# Reading a Nanobody Interface, Edit by Edit

The target is a ferrous iron transporter FeoA-like domain-containing protein from unclassified Luteitalea.

Target sequence: MAKHAVSPAPSGVAQPAGSPIPLSSLRDGAIARFKATAELDPASCDLLRALGLTRECQLTLCKAGEPCIVQVRSTRIGLSQAVANGIMVVPESHEG

Starting nanobody, the first working design, numbered sequentially along its chain: QVQLVESGGGLVQPGGSLRLSCAASGFTLGNYHMGWFRQDPGKEREFVAALSRGGGLTAYADSVKGRFTISRDNAKNTLYLQMNNPKPEDTAVYYCARFGLNIGSYGLRQYGYWGQGTQVTVSS

Predicted complex (target, then binder):
Amino acid sequence: MAKHAVSPAPSGVAQPAGSPIPLSSLRDGAIARFKATAELDPASCDLLRALGLTRECQLTLCKAGEPCIVQVRSTRIGLSQAVANGIMVVPESHEG
Amino acid sequence: QVQLVESGGGLVQPGGSLRLSCAASGFTLGNYHMGWFRQDPGKEREFVAALSRGGGLTAYADSVKGRFTISRDNAKNTLYLQMNNPKPEDTAVYYCARFGLNIGSYGLRQYGYWGQGTQVTVSS
């Protein structure tokens, strides 16, 4: 008598819109929206805001690594991994 | 009090190089985010480059990427802009700026202290 195992809960592997991840986990060419900063010093947060990284701002990861290179509008920003780990983003969908 | 004095501007040939300096007094430059901006007459100031106090963030406008480098010398309390391979469109008054008081604002209003500027002219 074969007994069907209860299916595991649906995997949450899909990252629906609104599930933030660190900027440092994006790969080259990824497009995302800025969501928040986490455990980043206030002065760095203010500088990022002044450079145009504001709520829901679109960004493109140009080059992953050290430094991590991102594009925000007409500004190219080089970030250490420590800073990039503290920037939370939501990847853009494919319909883009 | 807080002062920023730019120097090093002048006439430069296309393809040459020029190094701008910004001497800071009244504060320790390394404790603040700093930037360079430029302006043609009758236009708004344009962002050129920025450097975070901690060094973990640098930023450049697309128009100068790969040609200009921002740096500082904390011992001399001086900010620099190394301008390599300048082009006629880089002709402008260049301003040094300290990230300033209006924390809740964005753009130019977040830079509370500015120098008087130094003219750079790139001849043809």

Every structure and every effect described here is computed by a structure prediction model, not measured, and real binding may differ.

## 1. p.His33Phe

The edit p.His33Phe, in CDR1, is predicted to be severely damaging, so the starting nanobody remains the working design. In that design, the His33 side chain hydrogen-bonds to the backbone of the target's Ala43 and rests against the target's Ala43 and Leu47. With Phe33, the model finds no binding arrangement it can trust. Phenylalanine keeps an aromatic ring but cannot form a side-chain hydrogen bond, and that loss probably contributes.

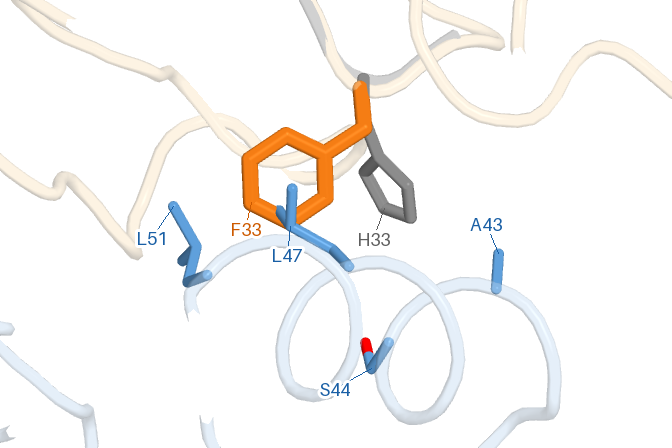
Close-up of p.His33Phe laid onto the earlier design's pose, with the old side chain gray, the new one orange, and the target's Ala43, Ser44, Leu47 and Leu51 blue. Each close-up shows one of several predicted models, with close polar atoms joined by dashes; some don't hold up in repeat predictions, and the text doesn't count them.

## 2. p.Leu51Met

The edit p.Leu51Met, in CDR2, is predicted to be tolerated: affinity is about the same, and the working design is unchanged. Leu51 of the binder makes only a glancing contact with the target's Leu47, and Met51 does likewise. Both side chains are uncharged, hydrophobic and of similar size, which plausibly explains why so little changes.

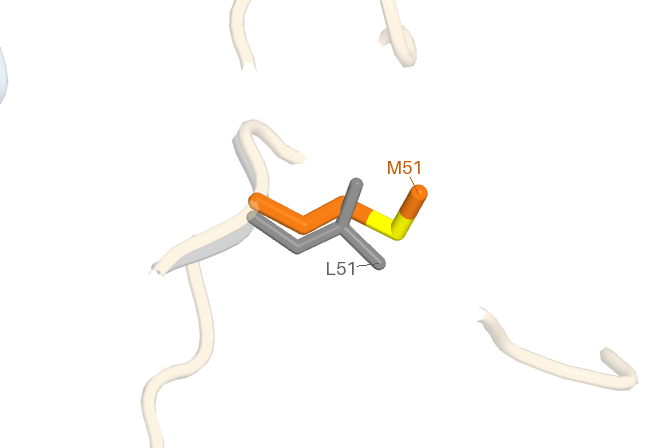
Close-up of p.Leu51Met, with no target residue close enough to be drawn.

## 3. p.Ala50Thr, p.Leu57Glu and p.Tyr111Phe

This design combines p.Ala50Thr and p.Leu57Glu in CDR2 with p.Tyr111Phe in CDR3. Its predicted affinity is far lower, and it is set aside. Before the edits, the binder's Leu57 packs against the target's Leu47, Leu48, Ile77 and Leu79, while Ala50 and Tyr111 have light contacts around Leu47. Afterwards no reliable bound pose emerges. A negatively charged glutamate is likely to suit those four hydrophobic neighbors poorly, but the three edits arrive together and their shares cannot be separated.

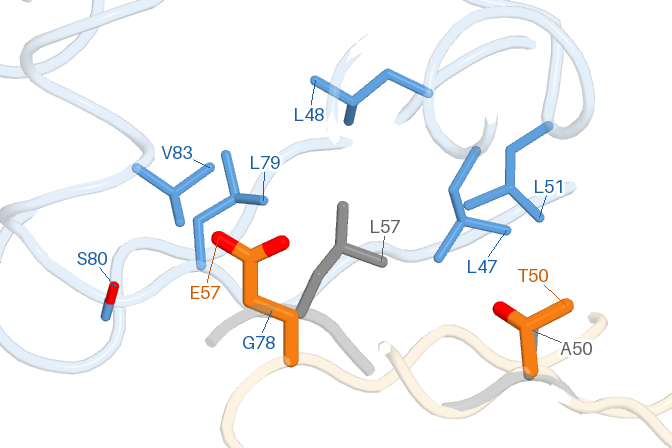
Close-up of p.Leu57Glu and p.Ala50Thr laid onto the earlier design's pose, near the target's Leu47, Leu48, Leu51, Gly78, Leu79, Ser80 and Val83.

## 4. p.Ser52Val, p.Leu57Arg and p.Gly107Ile

With p.Ser52Val and p.Leu57Arg in CDR2 and p.Gly107Ile in CDR3, the design is predicted to bind far more weakly; the working design stays in place. Ser52 starts with a slight contact to the target's Leu47, and Gly107 with one to Ala50, whereas Leu57 sits among Leu47, Leu48, Ile77 and Leu79. None of these contacts can be confidently placed after the change. Arginine's positive charge is a probable handicap beside so many hydrophobic side chains, though this combination does not isolate it.

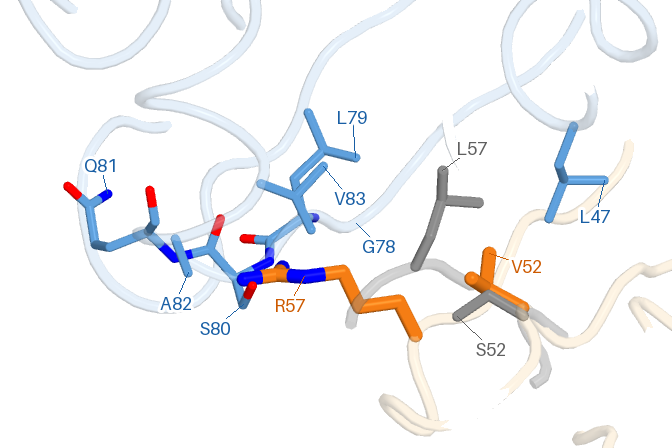
Close-up of p.Leu57Arg and p.Ser52Val laid onto the earlier design's pose, near the target's Leu47, Gly78, Leu79, Ser80, Gln81, Ala82 and Val83.

## 5. p.Ser52Thr

Here p.Ser52Thr, in CDR2, is the sole edit, and it is predicted to diminish binding greatly. The working design does not change. Ser52 only grazes the target's Leu47, and the model offers no dependable pose for Thr52. Threonine keeps the hydroxyl group and adds a little bulk, so crowding is possible. Still, so light a starting contact does not explain so large a loss.

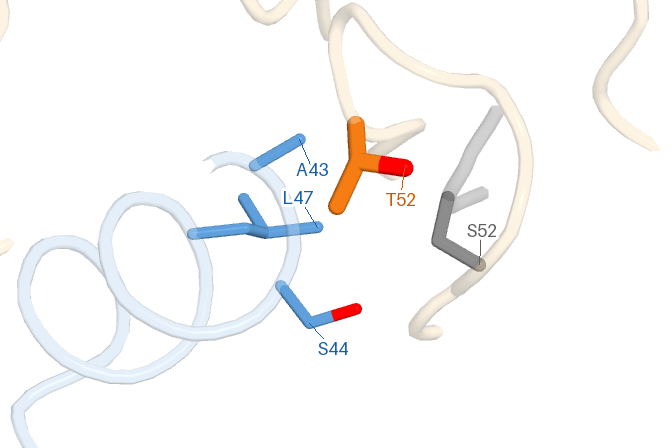
Close-up of p.Ser52Thr, with the target's Ala43, Ser44 and Leu47.

## 6. p.Ala50Arg

A single edit in CDR2, p.Ala50Arg, is predicted to be highly damaging, and the working design stands. The small Ala50 side chain lightly touches the target's Leu47 and Leu51. Arg50 leaves the complex without a convincing modelled arrangement. Arginine is both much larger than alanine and positively charged, and either property could be a poor match for a tight spot beside two leucines.

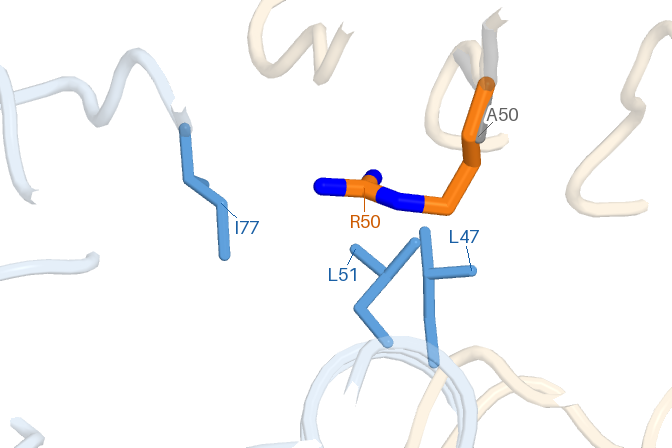
Close-up of p.Ala50Arg laid onto the earlier design's pose, with the target's Leu47, Leu51 and Ile77.

## 7. p.Ile103Val

The CDR3 edit p.Ile103Val is predicted to be neutral, or close to it, and is not carried forward. Ile103 has no lasting contact with the target in the working design. Val103 packs against the target's Pro42, yet this added contact brings no clear gain in predicted affinity. Isoleucine and valine are both hydrophobic and differ little in size, so a small effect is unsurprising.

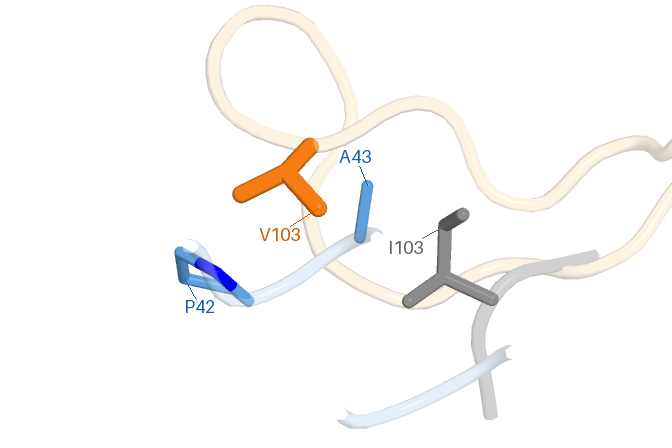
Close-up of p.Ile103Val, the old binder laid onto the new pose, with the target's Pro42 and Ala43.

## 8. p.Ala50Gly

The edit p.Ala50Gly returns to CDR2 and is predicted to weaken binding severely; the working design is retained. Ala50 has slight contacts with the target's Leu47 and Leu51, and with Gly50 the model no longer settles on a credible complex. Glycine removes alanine's small methyl group, the opposite change in size from arginine at this position. The loss of such modest contacts does not by itself account for the scale of the drop.

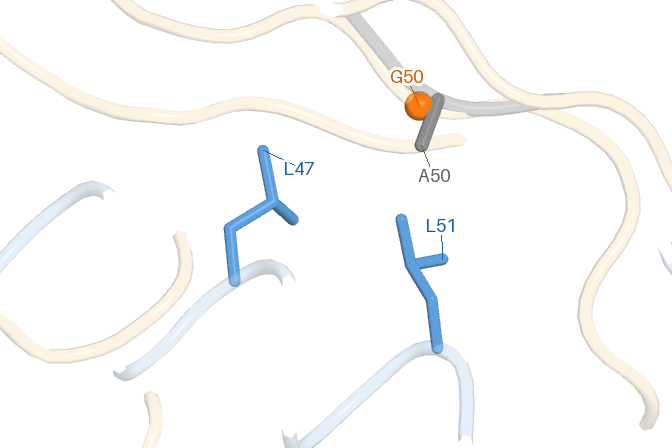
Close-up of p.Ala50Gly, with the target's Leu47 and Leu51.

## 9. p.His33Tyr, p.Leu51Phe and p.Ser52Ala

This design joins p.His33Tyr in CDR1 to p.Leu51Phe and p.Ser52Ala in CDR2. It is predicted to bind far more weakly and is not kept. The edits replace His33, with its hydrogen bond to the backbone of the target's Ala43 and its packing on Ala43 and Leu47, along with two residues that lightly contact Leu47. The new contacts are too uncertain to read. Tyrosine and phenylalanine are both bulkier than the residues they replace, so crowding is one possibility, but no single edit can be blamed.

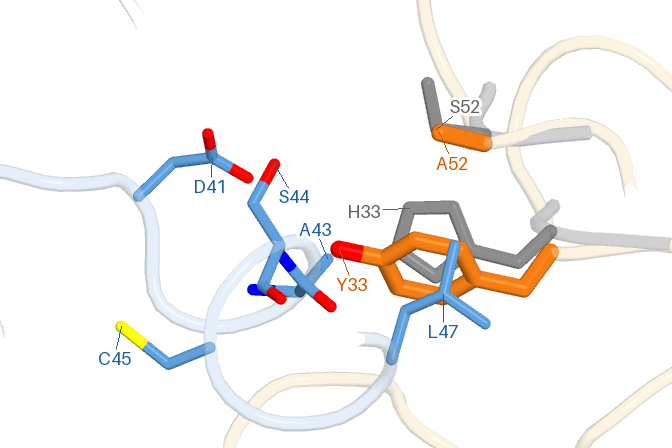
Close-up of p.His33Tyr and p.Ser52Ala laid onto the earlier design's pose, with the target's Asp41, Ala43, Ser44, Cys45 and Leu47.

## 10. p.Ala59Pro, p.Phe99Gln and p.Ser105Ala

The edits are p.Ala59Pro in CDR2, with p.Phe99Gln and p.Ser105Ala in CDR3. Together they are predicted to be profoundly damaging, and the working design holds. Ala59 originally packs on the target's Leu51 and Ile77, Phe99 packs on Asp46, Leu47 and Ala50, and Ser105 has no steady contact. The edited complex has no trustworthy pose. Replacing aromatic Phe99 with polar glutamine probably costs hydrophobic packing, although the proline may matter as much or more.

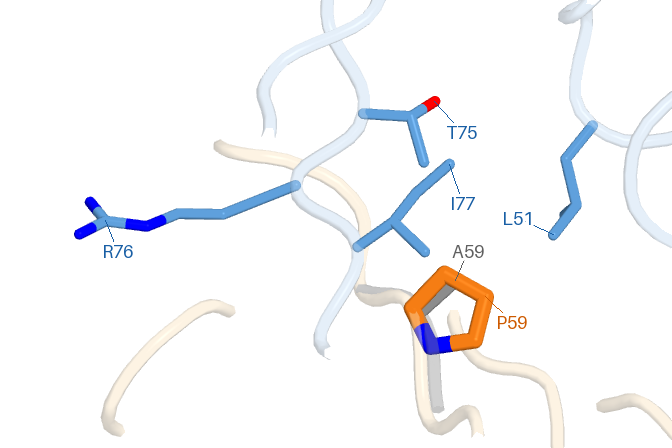
Close-up of p.Ala59Pro laid onto the earlier design's pose, with the target's Leu51, Thr75, Arg76 and Ile77.

## 11. p.Leu57Asn

In this design p.Leu57Asn stands alone in CDR2, and predicted affinity falls steeply. The working design remains as it was. Leu57 packs on the target's Leu47, Leu48, Ile77 and Leu79, and the model cannot confidently place Asn57 among them. Asparagine is uncharged but polar, so the likely difficulty is a lack of hydrophobic character where the target presents hydrophobic side chains.

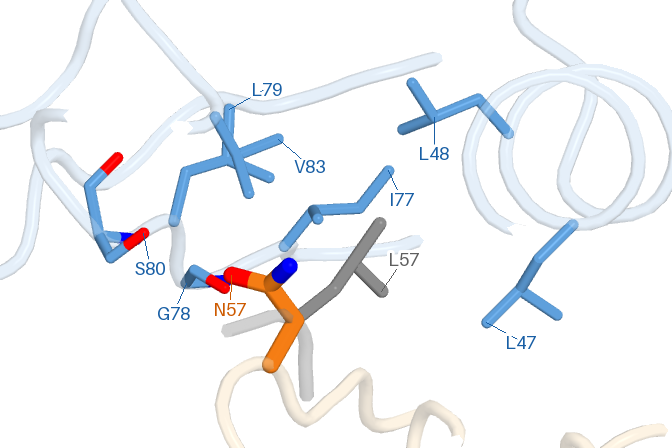
Close-up of p.Leu57Asn laid onto the earlier design's pose, with the target's Leu47, Leu48, Ile77, Gly78, Leu79, Ser80 and Val83.

## 12. p.Leu57Pro, p.Ser105Tyr and p.Gly107Tyr

Now p.Leu57Pro in CDR2 is paired with p.Ser105Tyr and p.Gly107Tyr in CDR3. The design is predicted to bind far more weakly, leaving the working design in place. Leu57's packing on the target's Leu47, Leu48, Ile77 and Leu79 is at stake, as is Gly107's faint contact with Ala50; Ser105 has no steady contact to lose. No secure pose follows. Proline's rigid ring and the two large tyrosines are all plausible causes, and the result does not choose between them.

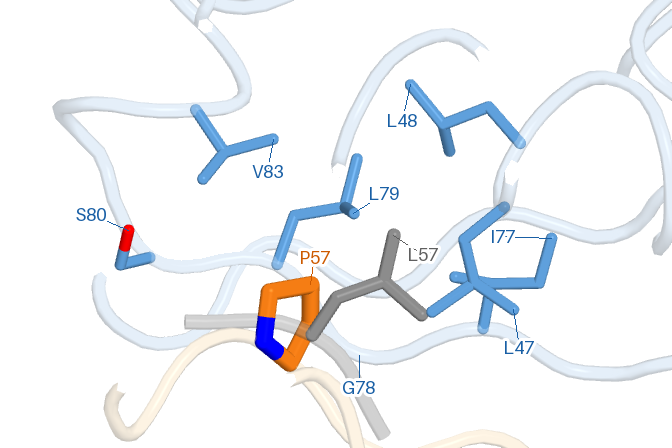
Close-up of p.Leu57Pro laid onto the earlier design's pose, with the target's Leu47, Leu48, Ile77, Gly78, Leu79, Ser80 and Val83.

## 13. p.Leu57Ile

The lone CDR2 edit p.Leu57Ile is predicted to boost binding strongly, and this design becomes the working design. Both side chains pack on the target's Leu47, Leu48 and Leu79. Ile57 no longer packs on Ile77 but gains Ser44 and Val83. Isoleucine is as hydrophobic in kind as leucine and equal in atom count, but branches differently; that shape may fit this pocket better.

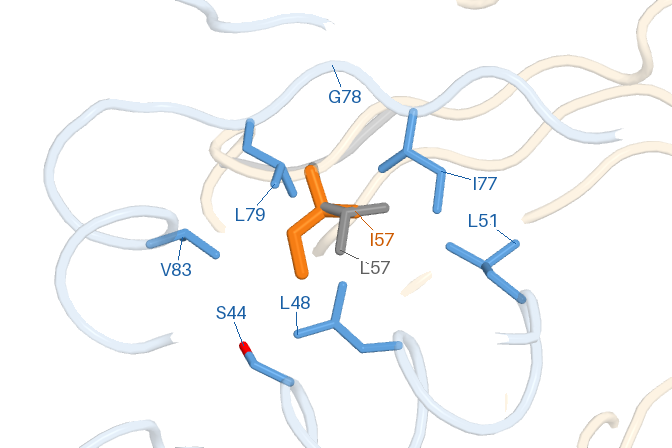
Close-up of p.Leu57Ile, with the target's Ser44, Leu48, Leu51, Ile77, Gly78, Leu79 and Val83.

## 14. p.Arg53Val, p.Ile57Ser and p.Tyr111Gly

Built on the Ile57 design, this one adds p.Arg53Val and p.Ile57Ser in CDR2 and p.Tyr111Gly in CDR3. Predicted affinity is far lower, so the Ile57 design stays the working design. The edits remove Arg53's salt bridge with the target's Asp41, Ile57's packing on Ser44, Leu47, Leu48, Leu79 and Val83, and Tyr111's slight contact with Leu47. No clear bound arrangement replaces them. Small, polar Ser57 is a likely contributor, but the lost charge pair and tyrosine are changed at the same time.

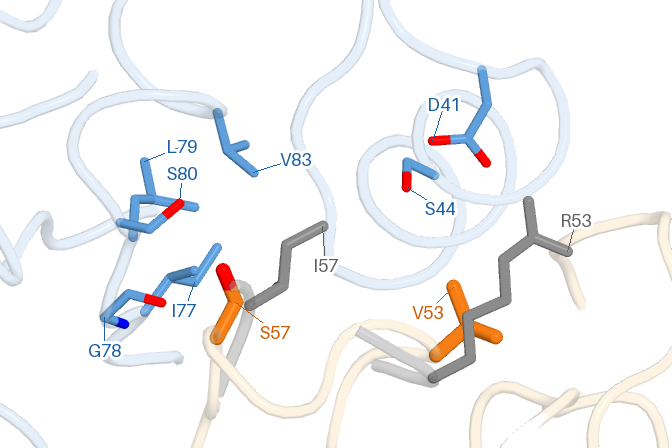
Close-up of p.Ile57Ser and p.Arg53Val laid onto the earlier design's pose, with the target's Asp41, Ser44, Ile77, Gly78, Leu79, Ser80 and Val83.

## 15. p.Thr58Val, p.Gly100Asp and p.Ile103Pro

This design brings p.Thr58Val in CDR2 together with p.Gly100Asp and p.Ile103Pro in CDR3. It is predicted to bind more tightly and becomes the working design, with all three edits carried forward. The backbone hydrogen bond between residue 58 and the target's Gly78 survives. Residue 100 has no steady contact before or after, and Pro103 gives up Ile103's marginal touch on Asp46. Elsewhere, the binder's Leu108 now packs on Ala50. That extra hydrophobic contact may help, but the contacts do not show which edit deserves credit.

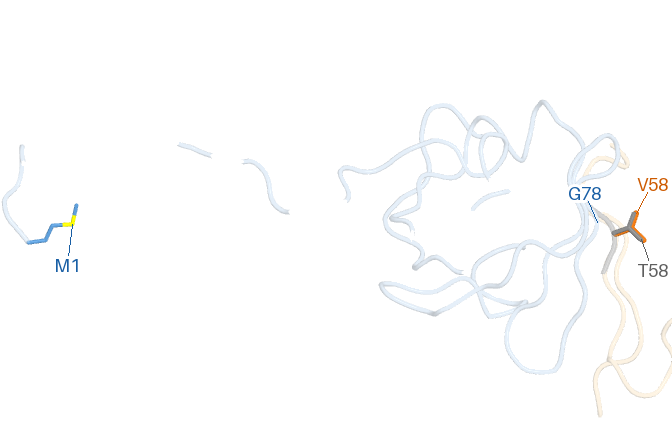
Close-up of p.Thr58Val, with the target's Met1 and Gly78.

## 16. p.Gly107Leu

The CDR3 edit p.Gly107Leu is predicted to be disadvantageous, and it is not kept. Gly107 has a slight contact with the target's Ala50; Leu107 packs on both Ala50 and Leu51. At the same time, the binder's Phe99 and Leu108 lose their packing on Ala50. The larger side chain may displace these neighbors, so its own new contacts come at a price.

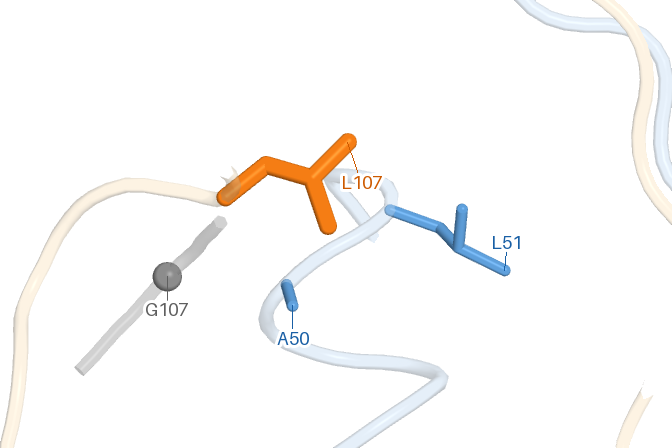
Close-up of p.Gly107Leu, with the target's Ala50 and Leu51.

## 17. p.Gly107Lys

At the same CDR3 position, p.Gly107Lys leaves predicted affinity about the same, and the working design is unchanged. Lys107, like Gly107, has just a light contact with the target's Ala50. Around it, the binder's Leu101 gains packing on Leu47, while Arg53 loses its salt bridge with Asp41 and Phe99 loses its packing on Asp46 and Leu47. The contact changes alone would not obviously predict so even a result.

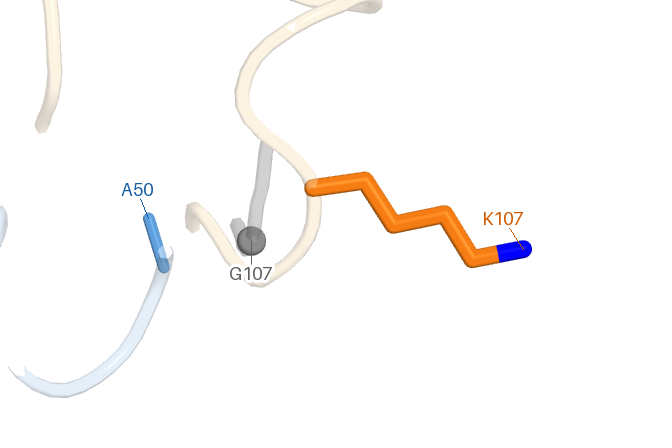
Close-up of p.Gly107Lys, with the target's Ala50.

## The overall best design

The best design overall is the one from section 15, carrying p.Leu57Ile, p.Thr58Val, p.Gly100Asp and p.Ile103Pro. Its predicted affinity is far higher than that of the starting nanobody, and its modelled interface is confident.

Final sequence: QVQLVESGGGLVQPGGSLRLSCAASGFTLGNYHMGWFRQDPGKEREFVAALSRGGGIVAYADSVKGRFTISRDNAKNTLYLQMNNPKPEDTAVYYCARFDLNPGSYGLRQYGYWGQGTQVTVSS

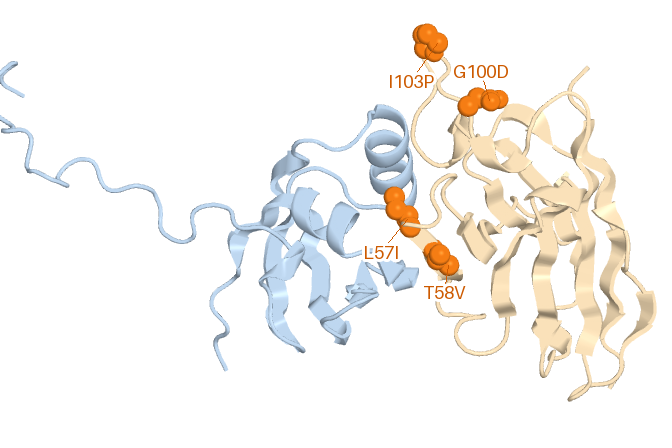
The whole final complex, with the target pale blue, the binder pale orange, and the side chains that differ from the start shown as orange spheres.

## What this target wants from a binder

The predictions favor a hydrophobic CDR2 centered on position 57. Isoleucine is the best residue tried there, ahead of leucine. Asparagine alone is severely damaging, and the designs with glutamate, arginine, serine or proline also fail, though each includes other edits. The pocket formed by the target's Ser44, Leu47, Leu48, Leu79 and Val83 therefore seems to want a branched hydrophobic side chain, not a polar or charged one.

Around it, backbone hydrogen bonds from Gly56, Val58 and Tyr60 to the target's Ser80, Gly78 and Arg76 help hold CDR2 in place. Positions 50 and 52 look finely tuned: alanine and serine are favored, and even small single edits are predicted to be costly. Position 51 is more forgiving, at least toward methionine.

In CDR1, His33 is worth keeping for its hydrogen bond to Ala43's backbone; phenylalanine fails alone, while tyrosine is tested only in company. In CDR3, Phe99 offers aromatic packing near Asp46, Leu47 and Ala50, but its replacement is never isolated. Glycine at 107 is a sound choice: leucine is worse and lysine gains nothing. Arg53 can pair with Asp41, yet the lysine result suggests that losing this salt bridge need not lower predicted affinity.

The broader lesson is to match the hydrophobic pocket first, protect the small residues beside it, and judge a new contact by what it displaces.